A phenylalanine on a loop, next to a largely helical surface, marks this site on the lysozyme inhibitor LprI N-terminal domain-containing protein from Aeromonas. The binder was a nanobody, numbered here sequentially along its chain. All structures were computed, and every reported effect rests on a model's assessment of the interface rather than on measurement.

Target sequence: MVFTLLFSLHANAAFSAKESKELALINSQHEAKLIDAEKSFSNSVKEAIDNDPDKKDTILTLKKSWDEFIKAKCDLEVFESKGTDAETAELSNCLVNEYTNAEKYFEHILP

Starting nanobody: DVQLVESGGGLVQPGGSLRLSCAASESIFLIVFMAWYRQGPGEQRELVAVIIYDRTTRYADSVKGRFTISRDNAKNMVYLLMSNLRPEDTAVYYCNRPGGDPWGQGTQVTVSS

Predicted complex (target, then binder):
């Protein structure tokens, strides 16, 4: 559903009402998953800090590095889909997967 | 709900340039599409530019080659650089995510000689 952007208007037509509705649908589907995954990651970081406040600054530094890693890794993984109909779905799926993995790491380091 | 504040509009002559800014109250870096819309007098809001994350951009034919959308996720900002402005670009400009609610107040762009 989401992986095929309905930019089927390859003739460079103006944004149609149909295309506008499809963008909204794609946003709502991916937004829910992405926000949930990022929120879960952020919550796991908060729990790690709460369990070991002396490590707060180190944990926040790691979180920042992880956010940057996720962006860079997903940019690489979807490099070949850039500018195609698949780009949005592949990038969104990569981001969801990477934030899920980051959450699992922080859960792993809890006592 | 994400609150959006548009700014940077103004009165400019045909051929002029403006840079619009949009500040979001919450993180937008994970929202797939961010967009600029415009609404002329007595018209419905129409989509003029879309950006996919901070990468691929697409434009309405009427503004292609003249407008550039960009997005700075670290600053939680979306921008619209408008060049070679024409009288028909006169409108209130809004940023939002497609399907998003609520809308900001918008920023007025007036292109007149």
């Amino acid at each position: 559903m989401v992986f095929t952007l309905l930019f089927s208007l390859h003739a460079n037509a103006a944004f149609s009402a149909k295309e506008s509705k499809e963008l909204a649908l794609i946003n709502s589907q991916h937004e829910a998953k992405l926000i949930d995954a990022e929120k879960s990651f952020s919550n796991s970081v908060k729990e790690a800090i709460d369990n070991d406040p002396d490590k707060k600054d180190t944990i926040l530094t790691l979180k920042k590095s992880w956010d940057e890693f996720i962006k860079a890794k997903c940019d690489l993984e979807v490099f070949e889909s850039k500018g195609t109909d698949a780009e949005t779905a592949e990038l969104s799926n990569c981001l969801v997967n990477e934030y899920t993995n980051a959450e699992k790491y922080f859960e792993h380091i809890l006592p | 709900d994400v609150q959006l504040v548009e700014s940077g509009g103004g009165l400019v002559q045909p051929g002029g340039s403006l840079r619009l800014s949009c500040a979001a109250s919450e993180s937008i870096f994970l929202i797939v599409f961010m967009a600029w819309y415009r609404q002329g007098p007595g018209e419905q809001r129409e989509l003029v530019a879309v950006i996919i994350y901070d990468r691929t951009t697409r434009y309405a034919d009427s503004v292609k080659g003249r407008f550039t959308i960009s997005r700075d996720n670290a600053k939680n900002m979306v921008y619209l650089l408008m060049s070679n402005l024409r009288p028909e670009d006169t409108a209130v400009y809004y940023c939002n995510r497609p399907g998003g609610d609520p809308w900001g107040q918008g920023t007025q762009v007036t292109v007149s000689s």

At the start, the target's Phe15 lay against binder Leu47, Val50, Arg58 and Ala60. CDR1 reached the helical surface, including target Leu23, Leu34 and Tyr99, while binder Asp54 and Arg55 in CDR2 paired with target Lys71 and Asp75.

The first variant changed arginine 97 to histidine in CDR3, and predicted affinity decreased. Arg97 had rested against target Glu31 and formed a salt bridge with it. Histidine is shorter and mostly uncharged, so it probably could not maintain that pairing, and the model gave no reliable binding pose.

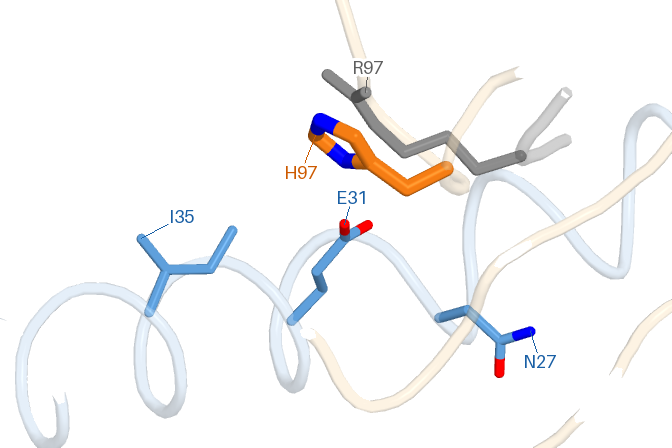
Arginine 97 to histidine near target Asn27, Glu31 and Ile35, with the old side chain gray, the new one orange and target residues blue. Dashes in these pictures mark polar contacts in a single prediction; the text goes by what most predictions agree on, which may be fewer bonds.

Combining leucine 30 to valine with arginine 97 to histidine was also predicted to weaken binding. Leu30, in CDR1, had touched target Leu34, Glu38 and Tyr99. The pose was again uncertain, but since His97 alone had that effect, valine could not be judged separately.

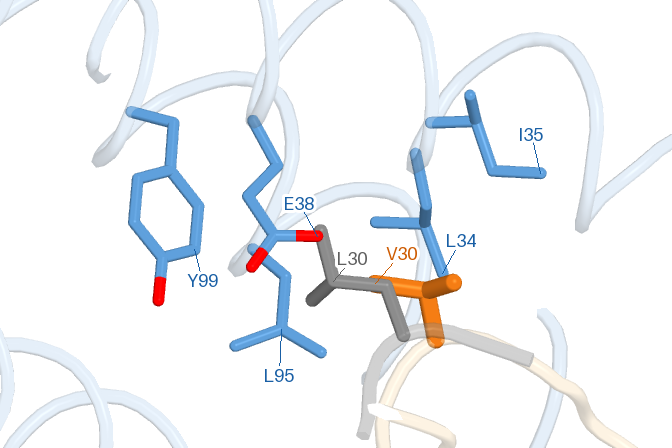
Leucine 30 to valine near target Leu34, Glu38 and Tyr99.

With leucine 30 to proline, phenylalanine 33 to leucine and arginine 55 to tryptophan, predicted affinity increased. In CDR1, Pro30 made no steady contact, and Leu33 kept target Asn27 and Thr88 but gave up Leu23, Ile26 and a backbone hydrogen bond. Arg55 had paired with target Asp75 while sitting near the like charge of Lys82; Trp55 instead lay against both, and against Val78 and Leu91. Trading repulsion for broad packing may explain the gain, though no substitution was isolated. All three were carried forward in the best design so far.

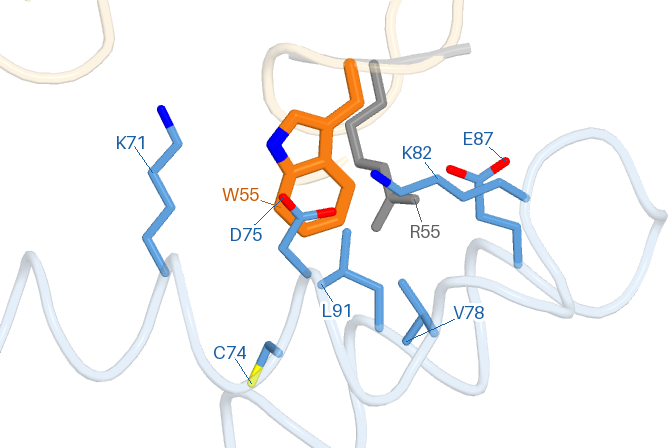
Arginine 55 to tryptophan among target Asp75, Val78, Lys82 and Leu91.

Changing tyrosine 53 to phenylalanine and glycine 99 to serine was predicted to be harmful. In CDR2, Phe53 kept the tyrosine's contacts with target Lys71 and Leu95 but lost Leu91. Binder residue 99, in CDR3, went from grazing target Ala24 to grazing Ile35 and Lys39. The nanobody adopted a different pose, which could reflect either the missing hydroxyl or the loss of glycine's flexibility.

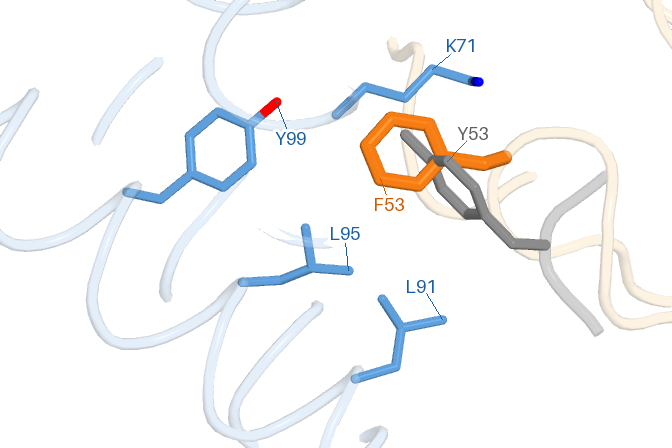
Tyrosine 53 to phenylalanine near target Lys71, Leu91 and Leu95.

A variant with isoleucine 31 to tryptophan and tryptophan 55 to arginine was expected to be a much weaker binder. Ile31 had only brushed target Asn27 and Glu31, and no dependable pose remained. The reversal at 55 may have sacrificed packing and restored repulsion with target Lys82, but a bulky Trp31 could also have been responsible.

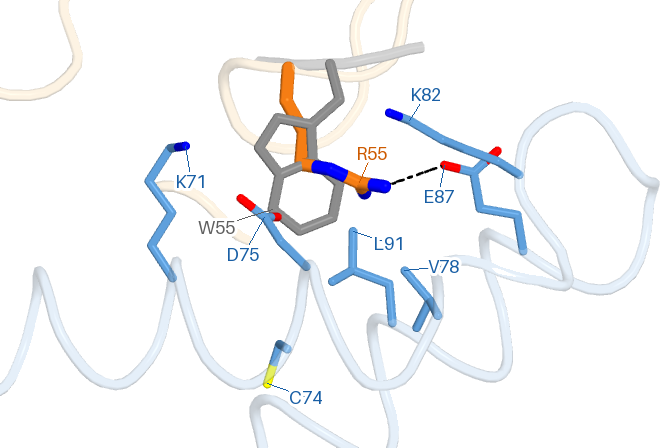
Tryptophan 55 to arginine near target Asp75, Val78, Lys82 and Leu91.

Tyrosine 53 to glutamine was predicted to be harmless, with little change either way. Gln53 retained target Leu91 and let go of Lys71 and Leu95, while binder Phe29 picked up Lys71, perhaps compensating. An aromatic ring thus appeared dispensable here, although the best design so far kept its tyrosine.

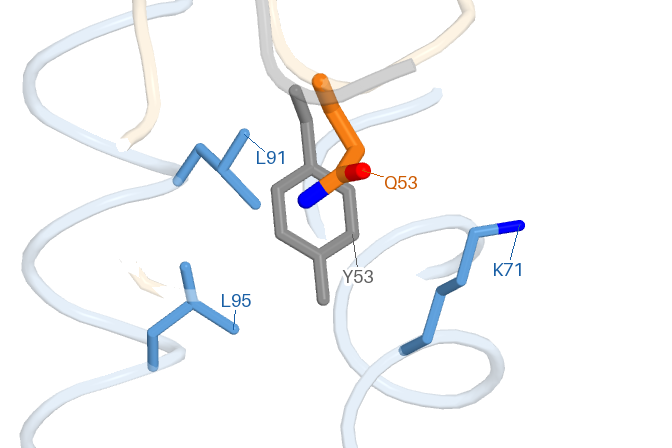
Tyrosine 53 to glutamine near target Lys71, Leu91 and Leu95.

Predicted affinity decreased sharply with isoleucine 28 to leucine, threonine 56 to glutamine and arginine 58 to glycine. Ile28 had no steady contact, but Thr56 had hydrogen-bonded to target Glu87, and Arg58 had covered Phe15 while pairing with Glu19. The model could not place this variant with confidence. Removing both roles of Arg58 was a plausible cause, though not a separable one.

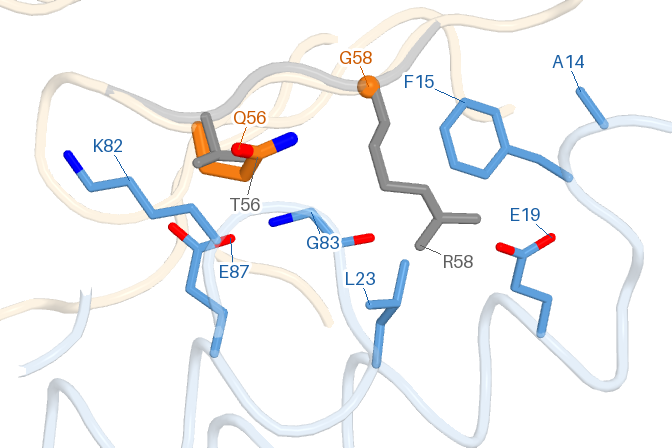
Arginine 58 to glycine and threonine 56 to glutamine, overlaid on the earlier pose near target Phe15, Glu19 and Glu87.

Tyrosine 59 to glutamine, in CDR2, was predicted to strengthen binding. Tyr59 had grazed target Ala14 and Phe15, Gln59 grazed only Phe15, and binder Tyr53 lost its contact with Leu95. These contacts did not explain the gain. Gln59 became part of the best design so far.

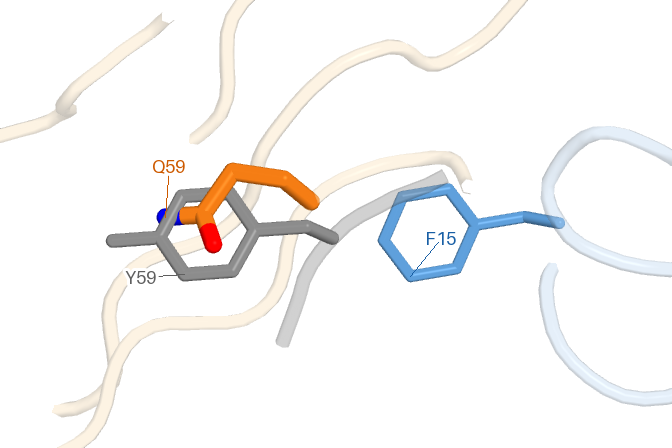
Tyrosine 59 to glutamine beside target Phe15.

Leucine 33 to lysine together with arginine 97 to tryptophan was predicted to be very harmful, and left the pose unresolved. In the best design so far, Leu33 touched target Leu23, Asn27 and Thr88, with a backbone hydrogen bond to Asn27. Lysine would bring charge into that partly nonpolar patch, and tryptophan could not replace the salt bridge to target Glu31; either might have mattered.

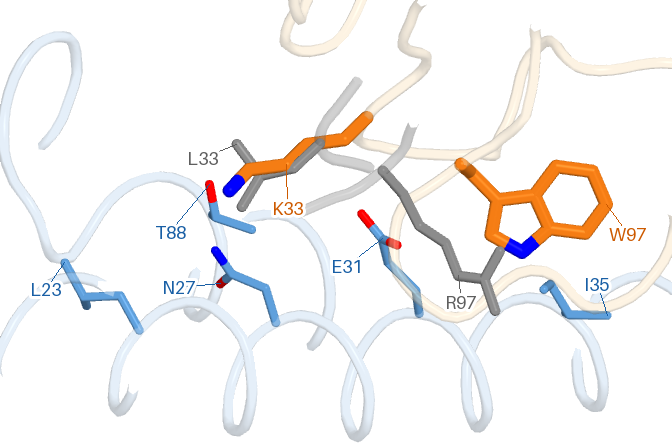
Leucine 33 to lysine and arginine 97 to tryptophan near target Leu23, Asn27, Glu31 and Thr88.

The pairing of leucine 33 to phenylalanine with valine 50 to proline was predicted to weaken binding greatly. Val50 had touched target Phe15, and the variant had no trustworthy pose. Because the starting design accommodated Phe33, suspicion fell more on proline, which lacks a backbone amide hydrogen and can disrupt the strand leading into CDR2.

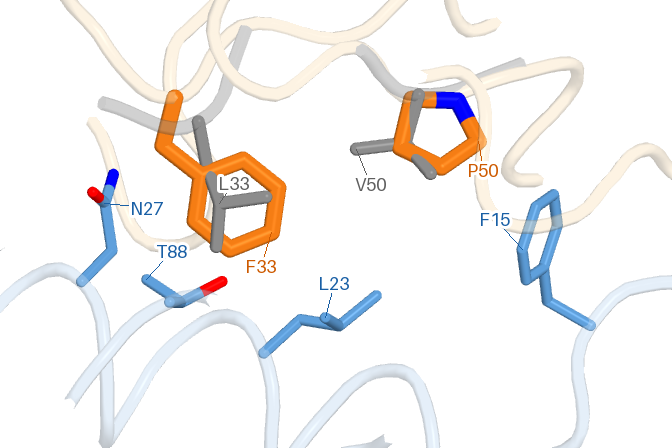
Leucine 33 to phenylalanine and valine 50 to proline, overlaid on the earlier pose near target Phe15, Leu23 and Asn27.

Tyrosine 53 to serine plus arginine 58 to tyrosine gave a large decrease in predicted affinity, with no settled pose. Serine may have been too short to reach target Leu91, which both tyrosine and glutamine had touched. Tyr58 could in principle cover target Phe15, but could not form the salt bridge with Glu19.

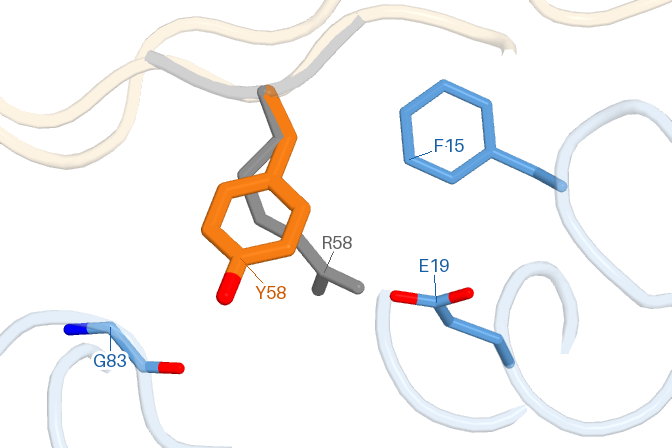
Arginine 58 to tyrosine, overlaid on the earlier pose near target Phe15 and Glu19.

With phenylalanine 29 to valine and arginine 97 to tyrosine, the nanobody was expected to be a far weaker binder. The ring of Phe29 had rested on target Glu38 and Tyr99, a surface that valine would struggle to span, and the pairing with target Glu31 was again removed. Without a credible pose, the two effects could not be distinguished.

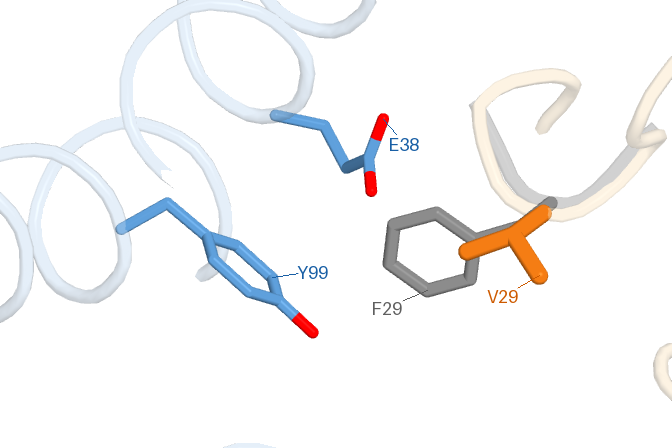
Phenylalanine 29 to valine, overlaid on the earlier pose near target Glu38 and Tyr99.

On its own, isoleucine 52 to threonine was predicted to weaken binding severely. Ile52, in CDR2, had contacted target Glu87, and the variant could not be reliably positioned. That modest contact hardly accounted for the loss; the larger, nonpolar side chain may also have supported the loop's shape.

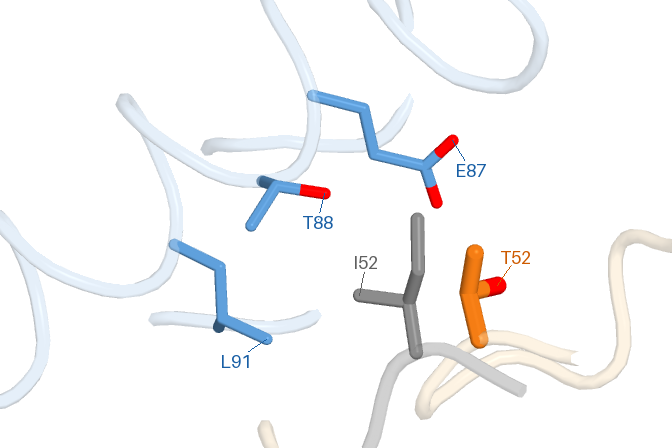
Isoleucine 52 to threonine near target Glu87, Thr88 and Leu91.

Tyrosine 53 to tryptophan also decreased predicted affinity steeply and left no convincing pose. Tyr53 had fitted against target Lys71 and Leu91. Since the slimmer glutamine had been tolerated, the double ring was probably too bulky for that space.

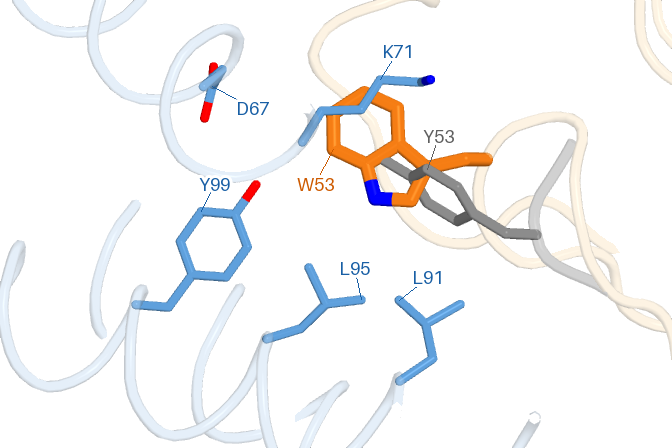
Tyrosine 53 to tryptophan near target Lys71, Leu91 and Leu95.

Proline 98 to arginine, in CDR3, was predicted to be strongly harmful. Pro98 had sat on target Leu23 and Ala24, with a backbone hydrogen bond to Asn27. No clear pose survived, possibly because a long, charged side chain suited this nonpolar spot poorly.

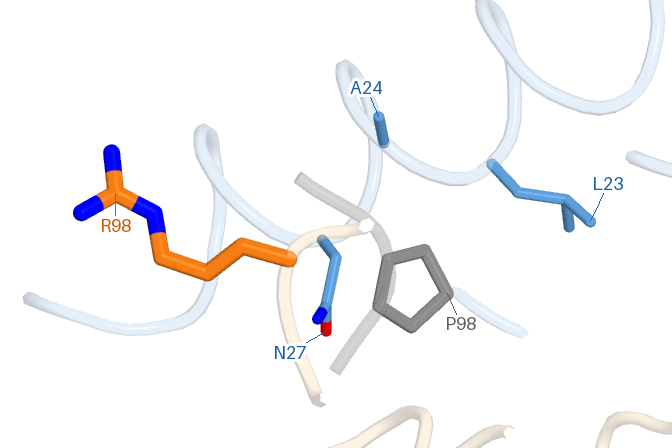
Proline 98 to arginine, overlaid on the earlier pose near target Leu23, Ala24 and Asn27.

Valine 32 to methionine with proline 98 to tyrosine was predicted to be helpful. Val32, in CDR1, had touched only target Thr88; the longer Met32 also reached Glu31, Leu34 and Leu91, and its backbone hydrogen-bonded to Glu31. Tyr98 lay against target Leu23 and Asn27 without the earlier hydrogen bond, so proline itself was not required. The pose shifted, bringing binder Phe29 to target Lys71, Pro30 to Tyr99 and Leu33 to Ile26, while some other CDR1 contacts lapsed. Wider nonpolar packing may have driven the gain, but neither substitution was tested alone. Both were kept.

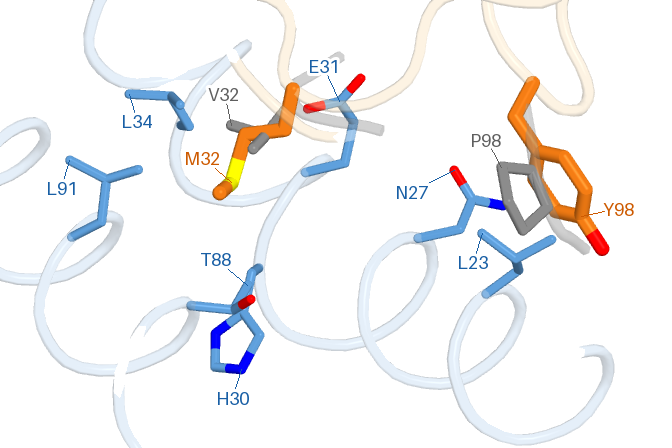
Valine 32 to methionine and proline 98 to tyrosine near target Leu23, Asn27, Glu31, Leu34 and Leu91.

That variant was the best overall, carrying Pro30, Met32, Leu33, Trp55, Gln59 and Tyr98. It was expected to be a far stronger binder than the start, although its modelled interface was only moderately confident.

Final nanobody: DVQLVESGGGLVQPGGSLRLSCAASESIFPIMLMAWYRQGPGEQRELVAVIIYDWTTRQADSVKGRFTISRDNAKNMVYLLMSNLRPEDTAVYYCNRYGGDPWGQGTQVTVSS

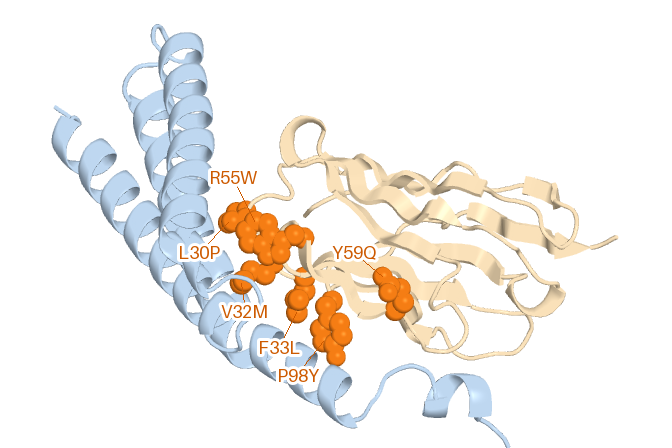
The final complex, with the target pale blue, the binder pale orange and side chains that differ from the start as orange spheres.

For this target, the predictions favored nonpolar coverage bordered by complementary charges. In the final model, binder Phe29, Pro30 and Met32 covered the helical patch of Leu34, Leu91, Leu95 and Tyr99, while Leu33, Val50, Ile52 and Tyr98 covered Leu23, Ile26 and Asn27. Target Phe15 was enclosed by binder Leu47, Arg58 and Ala60. Binder Trp55 lay on target Lys82 and Glu87, and salt bridges joined binder Asp54, Arg58 and Lys64 to target Lys71, Glu22 and Glu19, respectively.

The predictions also favored glutamine at binder position 59, tyrosine or glutamine at 53, and arginine at 97, although Arg97 ended against target Ile35 rather than paired with Glu31. Single substitutions argued against threonine at 52, tryptophan at 53, histidine at 97 and arginine at 98. Combined substitutions gave less certain warnings against shrinking Phe29, placing charge at 33 or proline at 50, restoring Arg55 and replacing Arg58.